Side-chain replacements in a minibinder against the flagellar protein FliT

The target is the flagellar protein FliT from Chitinibacteraceae, or possibly one domain of it, with the sequence: MEELDTTQLLTAFNLLTRRMLGEARNARWDDMLADQQVWLTLQDELRDIQWENYSPEQRDVLKTLLVDTQQAIDELTALCAVWRPQLAAMLNGLHNSSRLRSAYRV

Its site is a largely helical surface, approached here by an 84-residue minibinder that starts as: DELDEVLALIAEAEREARAIAEEPGSPETRRKRREAVRDFLEELRELGREARRAKREGKKEKLEEVKWRVVLRYPFFKFAMVFL

Folding the sequences together gives this model.
């Protein structure tokens, strides 16, 4: 992607992760799953962070965002695991998606 | 030691990924899960090699980069496995 500002990408990723967590907490699973496509795209763009390009102060901001995002993903994962039996029909659609199969490498 | 910290994170991720590969499921789900775990373990091994190289070359920022790639990549992998 043209945008190379990792802080902006990580901020967007964090905000989307937290939105998905809120949707899951409120049982709005179809909204959460609809957000997943953009979420996977942002995650893929963050794979190649070049930390040597950032000042110590910028790295501190990135670390704070990463820790917060990690915590949000862990909570989201726990909620999805608990509710998976109730989500089975929606998850069947996700497994058949070629885009998701490519993103998960399965 | 920074290298030891990164390698410990990688080792923990490897242990949990292997536990995920052993979870019960249909033959098709188990096959997909094992293949995904195999790919992830290979990715972690490469991150371990990058960490060791960064330490040898005295590149502290690169070593920290590898640490945070593990920190972010591992929760994502766990989430992805819920959807198999």
């Amino acid at each position: 992607m043209e945008e190379l500002d990792t802080t902006q990408l990580l901020t967007a990723f964090n905000l989307l992760t937290r939105r998905m967590l809120g949707e899951a907490r409120n049982a709005r699973w179809d909204d959460m799953l609809a957000d997943q496509q953009v979420w996977l795209t942002l995650q893929d763009e963050l794979r190649d962070i070049q930390w040597e390009n950032y000042s110590p102060e910028q790295r501190d901001v990135l670390k704070t965002l990463l820790v917060d995002t990690q915590q949000a993903i862990d909570e989201l994962t726990a909620l999805c695991a608990v509710w998976r039996p109730q989500l089975a029909a929606m998850l069947n659609g996700l497994h058949n998606s070629s885009r998701l199969r490519s993103a998960y490498r399965v | 030691d920074e290298l030891d910290e990164v390698l410990a994170l990688i080792a923990e991720a490897e242990r949990e990924a292997r536990a995920i590969a052993e979870e019960p499921g249909s033959p098709e789900t188990r096959r997909k899960r094992r293949e995904a775990v195999r790919d992830f373990l290979e990715e972690l091994r490469e991150l371990g090699r990058e960490a060791r190289r960064a330490k040898r070359e005295g590149k502290k920022e690169k070593l920290e980069e590898v640490k945070w790639r593990v920190v972010l990549r591992y929760p994502f992998f766990k989430f992805a496995m819920v959807f198999l």

The site combines hydrophobic target residues, including Phe13, Met20, Trp39, Leu66 and Ile73, with charged ones such as Arg47, Arg59, Lys63 and Asp74. Every structure and binding outcome described here is computed rather than measured. Replacements are always in the binder, and each variant is compared with its parent sequence, the best design up to that point.

1. Alanine is tried in place of Pro75, which rests against target Gln70 and Ile73 from the binder's third helix. The replacement is predicted to stabilize the complex greatly and is carried forward. Ala75 keeps the Ile73 contact, while binder Phe76 leaves target Leu40 and gains Phe13 and Ile73. Proline lacks the amide hydrogen needed for helical hydrogen bonding, so its removal probably lets the helix sit better.

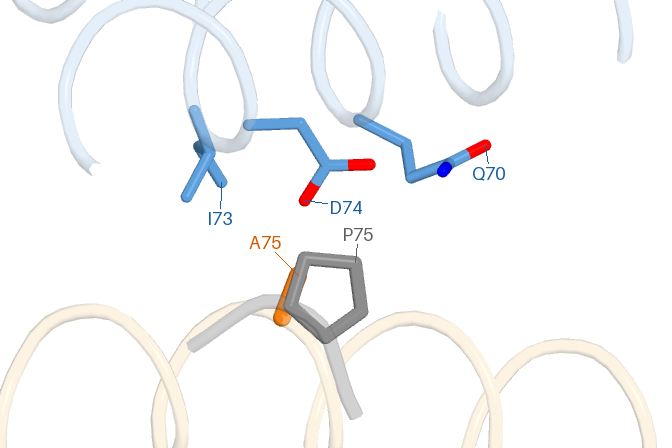
Alanine (orange) in place of Pro75 (gray), with target Gln70, Ile73 and Asp74 in blue. These views use one predicted model apiece and draw its polar contacts as dashes; the text follows the consensus of the predictions, so the two can differ.

2. This variant has tyrosine in place of Phe76, which touches target Phe13, Trp39, Gln43 and Ile73, and phenylalanine in place of Val82, which meets Cys80, Ala81 and Arg84. It scores below the parent sequence. Tyr76 loses Phe13 and Ile73, and Phe82 loses a backbone hydrogen bond to Arg84. A hydroxyl in hydrophobic surroundings or excess bulk at position 82 could be responsible.

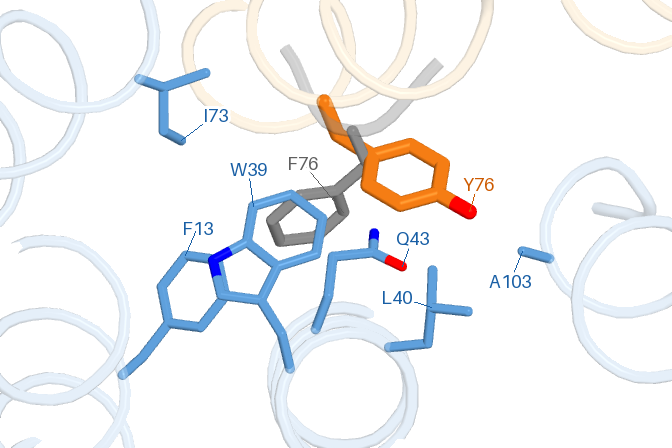
Tyrosine in place of Phe76, with target Phe13, Trp39, Leu40, Gln43 and Ile73.

3. Leucine stands in place of Lys78, the salt-bridge partner of target Asp74, and tryptophan in place of Val82, beside target Cys80. The variant is expected to be a much weaker binder. It cannot be placed reliably on the target, but leucine cannot pair with Asp74, and tryptophan may be too large.

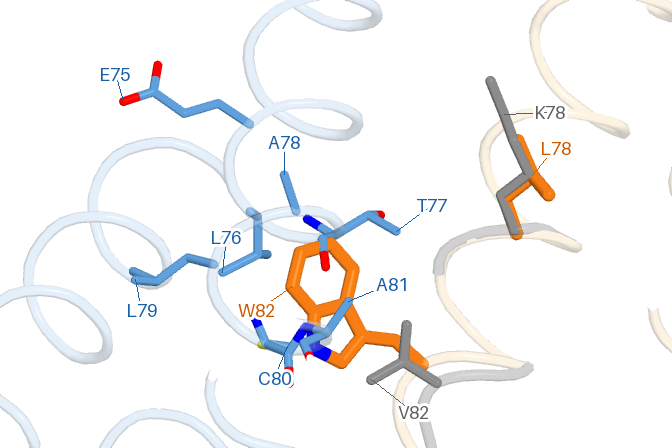
Tryptophan in place of Val82 and leucine in place of Lys78, overlaid on the parent's pose by target Thr77, Cys80 and Ala81.

4. Methionine in place of Phe76, which lies against target Phe13, Trp39, Gln43 and Ile73, accompanies asparagine in place of Leu84, whose backbone bonds to target Arg84. The pair is predicted to improve binding and enters the parent sequence. The backbone bond persists, Met76 gives up only Ile73, and binder Phe79 reaches target Met20. A flexible side chain may fit position 76 better than a rigid ring.

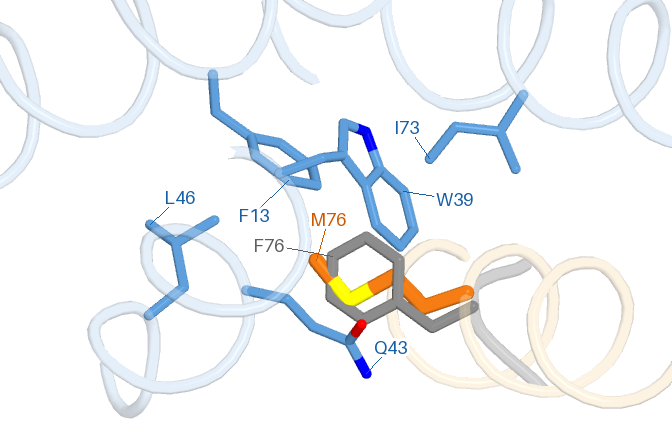
Methionine in place of Phe76, with target Phe13, Trp39, Gln43 and Ile73.

5. Here lysine is in place of Arg69, asparagine in place of Phe79 and methionine in place of Val82. On the target, Arg69 touches Ile49, Val82 touches Thr77 and Cys80, and Phe79 lies among Met20, Gln36, Trp39, Leu76 and Thr77. The combination is predicted to be strongly deleterious. No dependable bound arrangement emerges, plausibly because a small amide cannot fill the hydrophobic space of Phe79, although the other replacements may contribute.

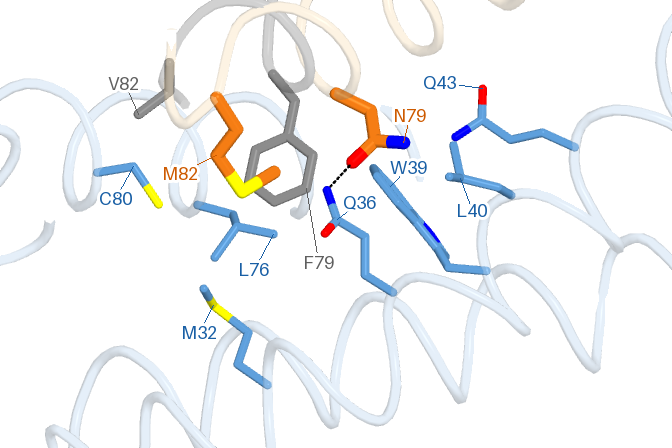
Asparagine in place of Phe79 and methionine in place of Val82, with target Gln36, Trp39, Leu76 and Cys80.

6. Lysines are introduced in place of Glu61 and Glu64, which form salt bridges with target Arg59 and Lys63, respectively. This is predicted to impair binding. Lys61 only grazes Arg59 and Lys64 finds no lasting partner, suggesting that this basic patch prefers acidic neighbours.

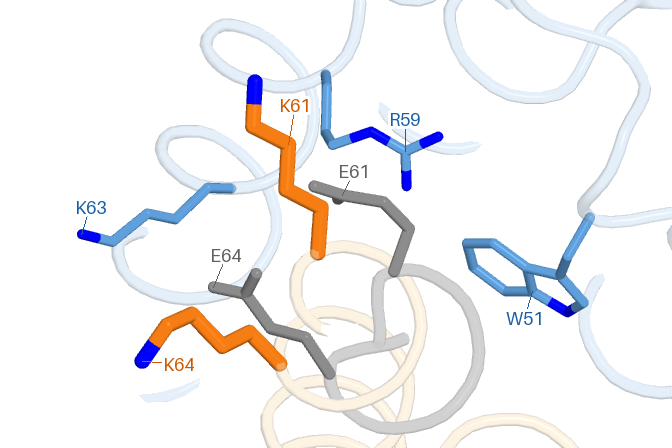
Lysines in place of Glu61 and Glu64, with target Trp51, Arg59 and Lys63.

7. Tyrosine in place of Glu23, a loop residue without stable target contact, is paired with glutamine in place of Glu64, the partner of target Lys63. The variant scores far below the parent sequence. Tyr23 stays unengaged and Gln64 scarcely reaches Lys63. The lost salt bridge is a likely cost, though an effect of Tyr23 on the binder itself cannot be excluded.

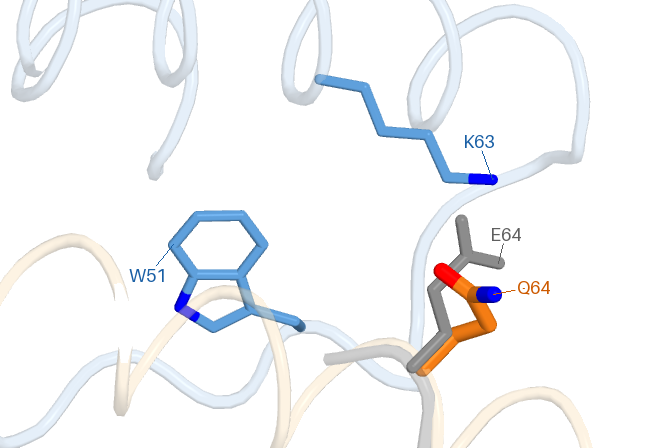
Glutamine in place of Glu64, with target Trp51 and Lys63.

8. Methionine goes in place of Arg73, which bonds to the backbone of target Gln43 near the like-charged Arg47, and leucine in place of Phe83, which touches Leu33 and Gln36. The change is predicted to be roughly neutral and is not kept. Met73 meets target Tyr104, while Leu83 meets Cys80 and Leu91 and makes a backbone hydrogen bond to His95. Gains and losses appear to cancel.

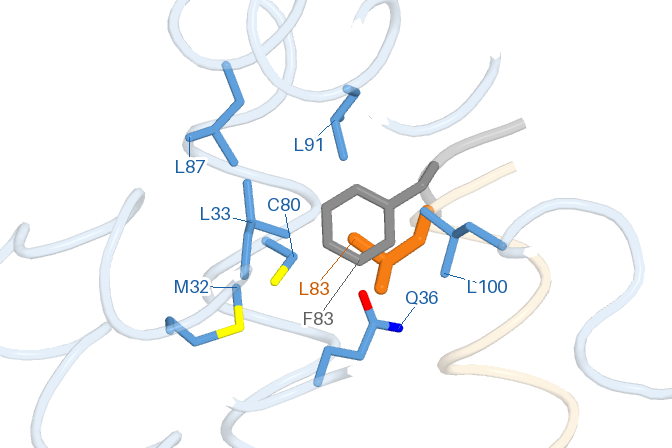
Leucine in place of Phe83, with target Leu33, Gln36, Cys80 and Leu91.

9. Tryptophans appear in place of Glu65, which touches target Ile49 and bonds to the Trp51 backbone, and Phe79, seated among target Met20, Trp39 and Leu76. A weaker binder is expected. Trp79 adds Met32, Cys80 and a hydrogen bond to Gln36, while Trp65 reaches Leu62 and Leu66 but forfeits the backbone bond. Binder Glu61, Trp68 and Val82 all lose some packing, so the larger rings may displace their neighbours.

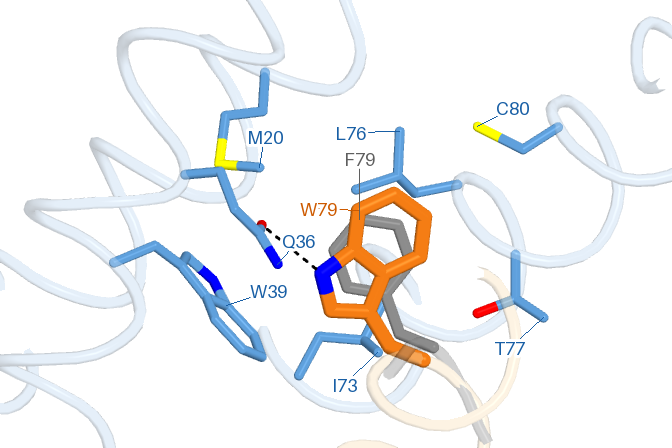
Tryptophan in place of Phe79, with target Met20, Gln36, Trp39, Leu76 and Cys80.

10. Phenylalanine returns in place of Met76, which contacts target Phe13, Trp39 and Gln43. The reversal is predicted to destabilize the complex, even though the ring regains target Ile73. This isolates a preference for methionine, perhaps because it adapts more readily to the available space.

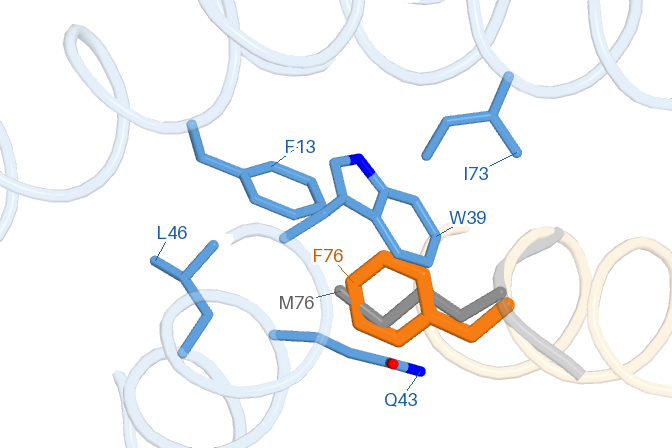
Phenylalanine in place of Met76, with target Phe13, Trp39, Gln43 and Ile73.

11. This variant carries lysine in place of Trp68, histidine in place of Tyr74 and alanine in place of Asn84. Trp68 covers target Trp51, Lys63, Leu66 and Val67, Tyr74 has no regular partner, and the Asn84 backbone bonds to target Arg84. The set is predicted to be beneficial and becomes part of the parent sequence. Lys68 retains all but Trp51, His74 remains unengaged, and Ala84 only brushes Arg84. Binder Glu65 moves from Trp51 to hydrogen-bond with target Tyr54, and binder Glu43 settles against Arg47. This rearrangement may explain the gain, but no single replacement can be credited.

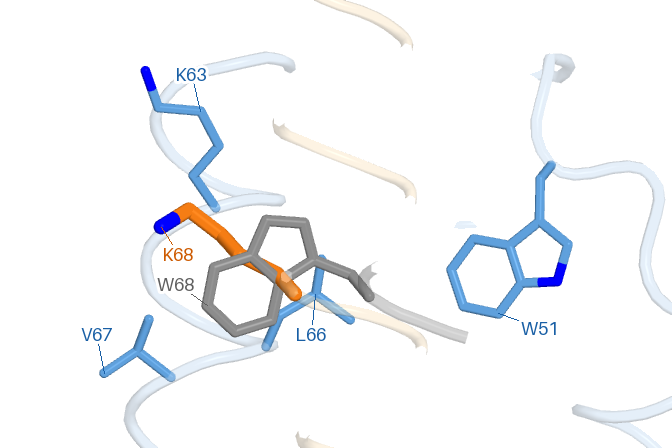
Lysine in place of Trp68, with target Trp51, Lys63, Leu66 and Val67.

12. Arginine is put in place of Glu64, threonine in place of Val71 and tyrosine in place of Phe83. Glu64 pairs with target Lys63, Val71 touches Gln70, and Phe83 touches Leu33, Gln36 and Leu91. Binding is predicted to be severely impaired, and the binder's position becomes uncertain. Repulsion from Lys63 is one plausible cause, and added hydroxyls at packing positions are another.

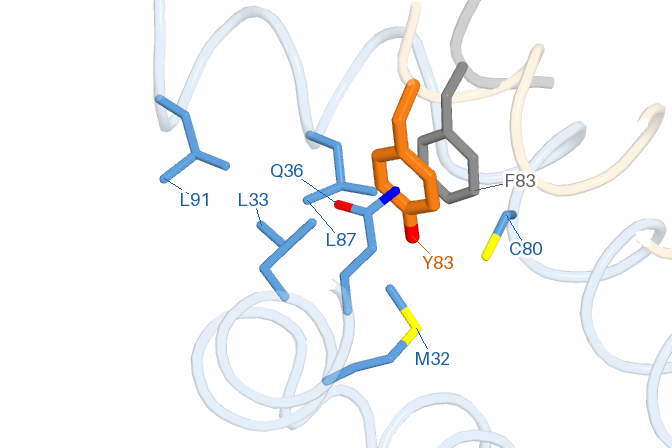
Tyrosine in place of Phe83, with target Leu33, Gln36 and Leu91.

13. Phenylalanines in place of Lys68 and Met76 come with glutamate in place of Arg73. On the target, Lys68 lies along Lys63, Leu66 and Val67, Met76 meets Phe13, Trp39 and Gln43, and Arg73 abuts Arg47. The variant scores below its parent. The binder shifts, and Glu73 gains a salt bridge to Arg47 as binder Glu43 loses its own. The new pair may therefore add little, while Phe76 probably carries the cost seen in variant 10.

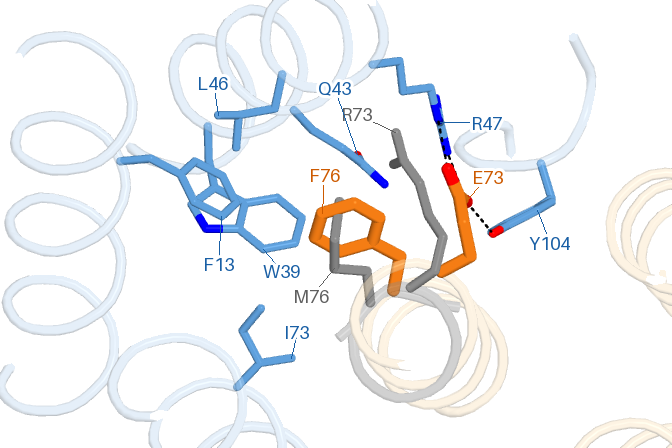
Phenylalanine in place of Met76 and glutamate in place of Arg73, with target Phe13, Trp39, Arg47 and Tyr104.

14. The replacements are arginine in place of Glu43, aspartate in place of Glu65 and tyrosine in place of Arg73. Glu43 pairs with target Arg47, which Arg73 also touches, and Glu65 bonds to target Tyr54. Together they are predicted to destabilize the complex greatly. The binder moves, Arg43 faces a like charge in Arg47, and Asp65 and Tyr73 make only marginal contact. Repulsion and aspartate's shorter reach may both matter.

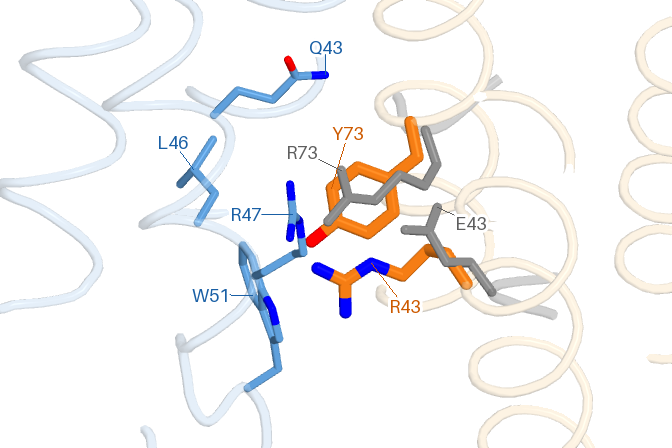
Tyrosine in place of Arg73 and arginine in place of Glu43, with target Leu46, Arg47 and Trp51.

15. Threonine is tried in place of Glu61, glutamine in place of Glu65 and valine in place of Lys68. Their respective target partners are Arg59, Tyr54 and the patch of Lys63, Leu66 and Val67. The result is expected to be a far weaker binder. In a shifted complex, Thr61 touches Arg59 without a salt bridge, Gln65 turns to Trp51, and Val68 keeps only Leu66. Lost charge pairing and β-branched residues, which suit helices poorly, are possible causes.

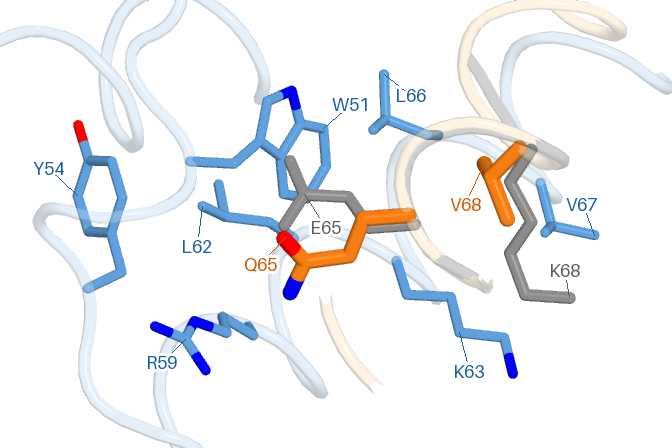
Glutamine in place of Glu65 and valine in place of Lys68, with target Trp51, Tyr54, Lys63 and Leu66.

16. Methionine stands in place of Leu72, which rests on target Thr69 and Gln70. This replacement alone is predicted to be strongly deleterious. Met72 adds target Phe13 and Leu66, but binder Glu61 loses its packing against Arg59 and binder Glu65 leaves Tyr54. The longer side chain seems to gain local contact at the expense of interactions farther along the helix.

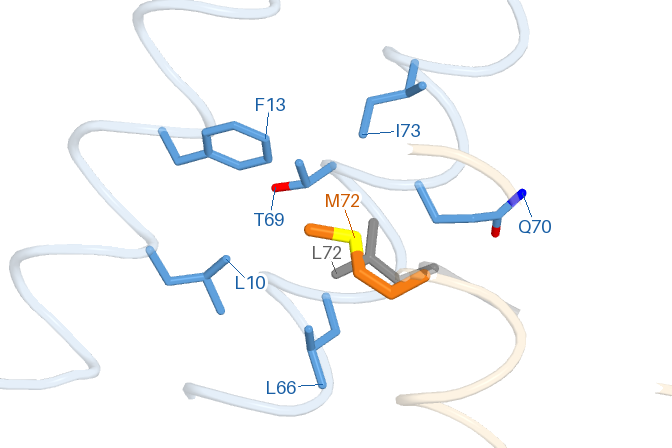
Methionine in place of Leu72, with target Phe13, Leu66, Thr69 and Gln70.

17. Glycine is introduced in place of Ala75, whose methyl group meets target Ile73. The variant scores far below the parent sequence. Gly75 hardly reaches the target, and binder Glu65 and Arg69 lose Tyr54 and Leu66, respectively. Glycine, like proline, is a poor helix former, so alanine probably supplies both stability and a compact contact.

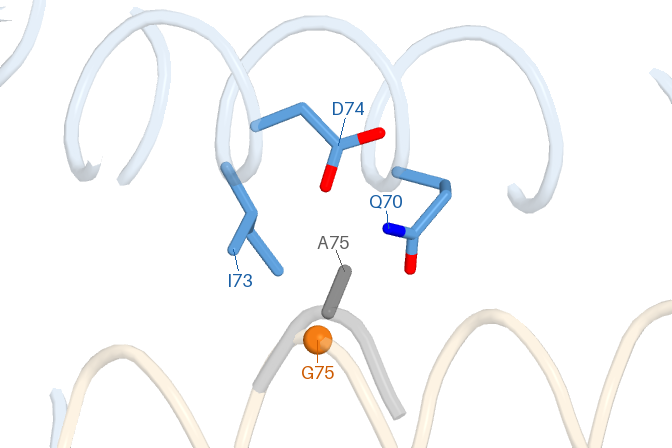
Glycine in place of Ala75, with target Gln70, Ile73 and Asp74.

18. Aspartate goes in place of Glu64 and histidine in place of Lys78, residues that form salt bridges with target Lys63 and Asp74, respectively. The pair is predicted to impair binding greatly. Asp64 preserves its bridge, whereas His78 loses Asp74 and merely skims Thr77. The shorter, mostly uncharged histidine is the likelier cause, though it is not tested alone.

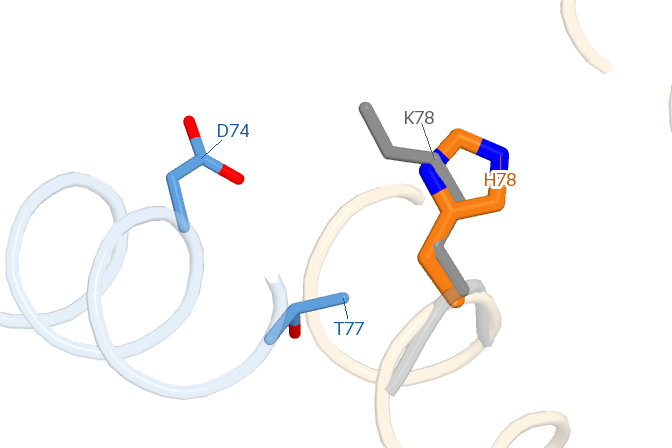
Histidine in place of Lys78, with target Asp74 and Thr77.

19. Histidine in place of Lys62, which lightly brushes target Trp51 and Glu52, accompanies alanine in place of Val82, which sits against target Cys80. A much weaker binder is expected. His62 remains peripheral, Ala82 holds no lasting contact, and binder Phe79 loses target Thr77. Alanine is probably too small to support this end of the helix, although His62 may share the cost.

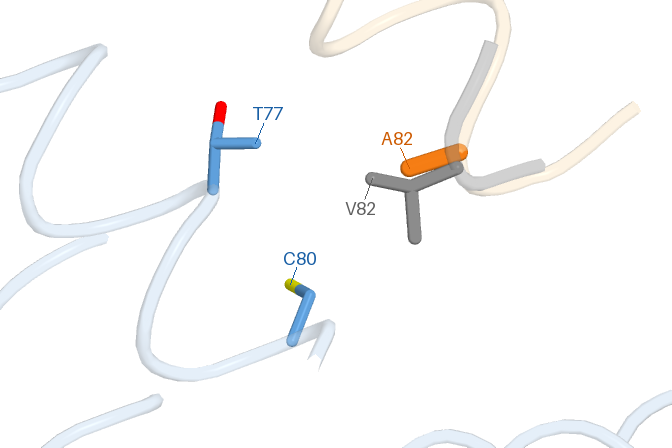
Alanine in place of Val82, with target Thr77 and Cys80.

The best design is variant 11, which has a confidently modelled interface and is expected to be a far stronger binder than the starting design. It carries Lys68, His74, Ala75, Met76 and Ala84 as its replacements, and reads: DELDEVLALIAEAEREARAIAEEPGSPETRRKRREAVRDFLEELRELGREARRAKREGKKEKLEEVKKRVVLRHAMFKFAMVFA

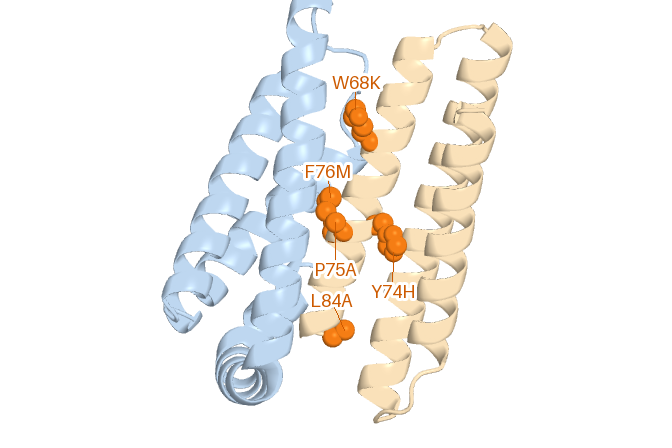
The final complex, with the target pale blue, the binder pale orange and side chains that differ from the start as orange spheres.

The predictions favor a binder whose third helix presents closely fitted hydrophobic side chains. The clearest evidence supports alanine at position 75 against target Ile73, methionine at 76 against Phe13 and Trp39, and leucine at 72 against Thr69 and Gln70. Combined replacements suggest keeping phenylalanine at 79, among target Met20, Trp39 and Leu76, and valine at 82, against Cys80. Position 83 appears to accept phenylalanine or leucine, and lysine can supply the packing at 68.

Around this core, the predictions favor complementary polar residues, although these are only tested in combination: binder Glu43, Glu61 and Glu64 opposite target Arg47, Arg59 and Lys63, binder Lys78 opposite Asp74, and binder Glu65 within reach of Tyr54. They disfavor proline or glycine at 75, removal or reversal of these paired charges, and larger rings at 79 or 82. A side chain that touches more of the target is not necessarily predicted to bind better, particularly when its neighbours lose their own contacts.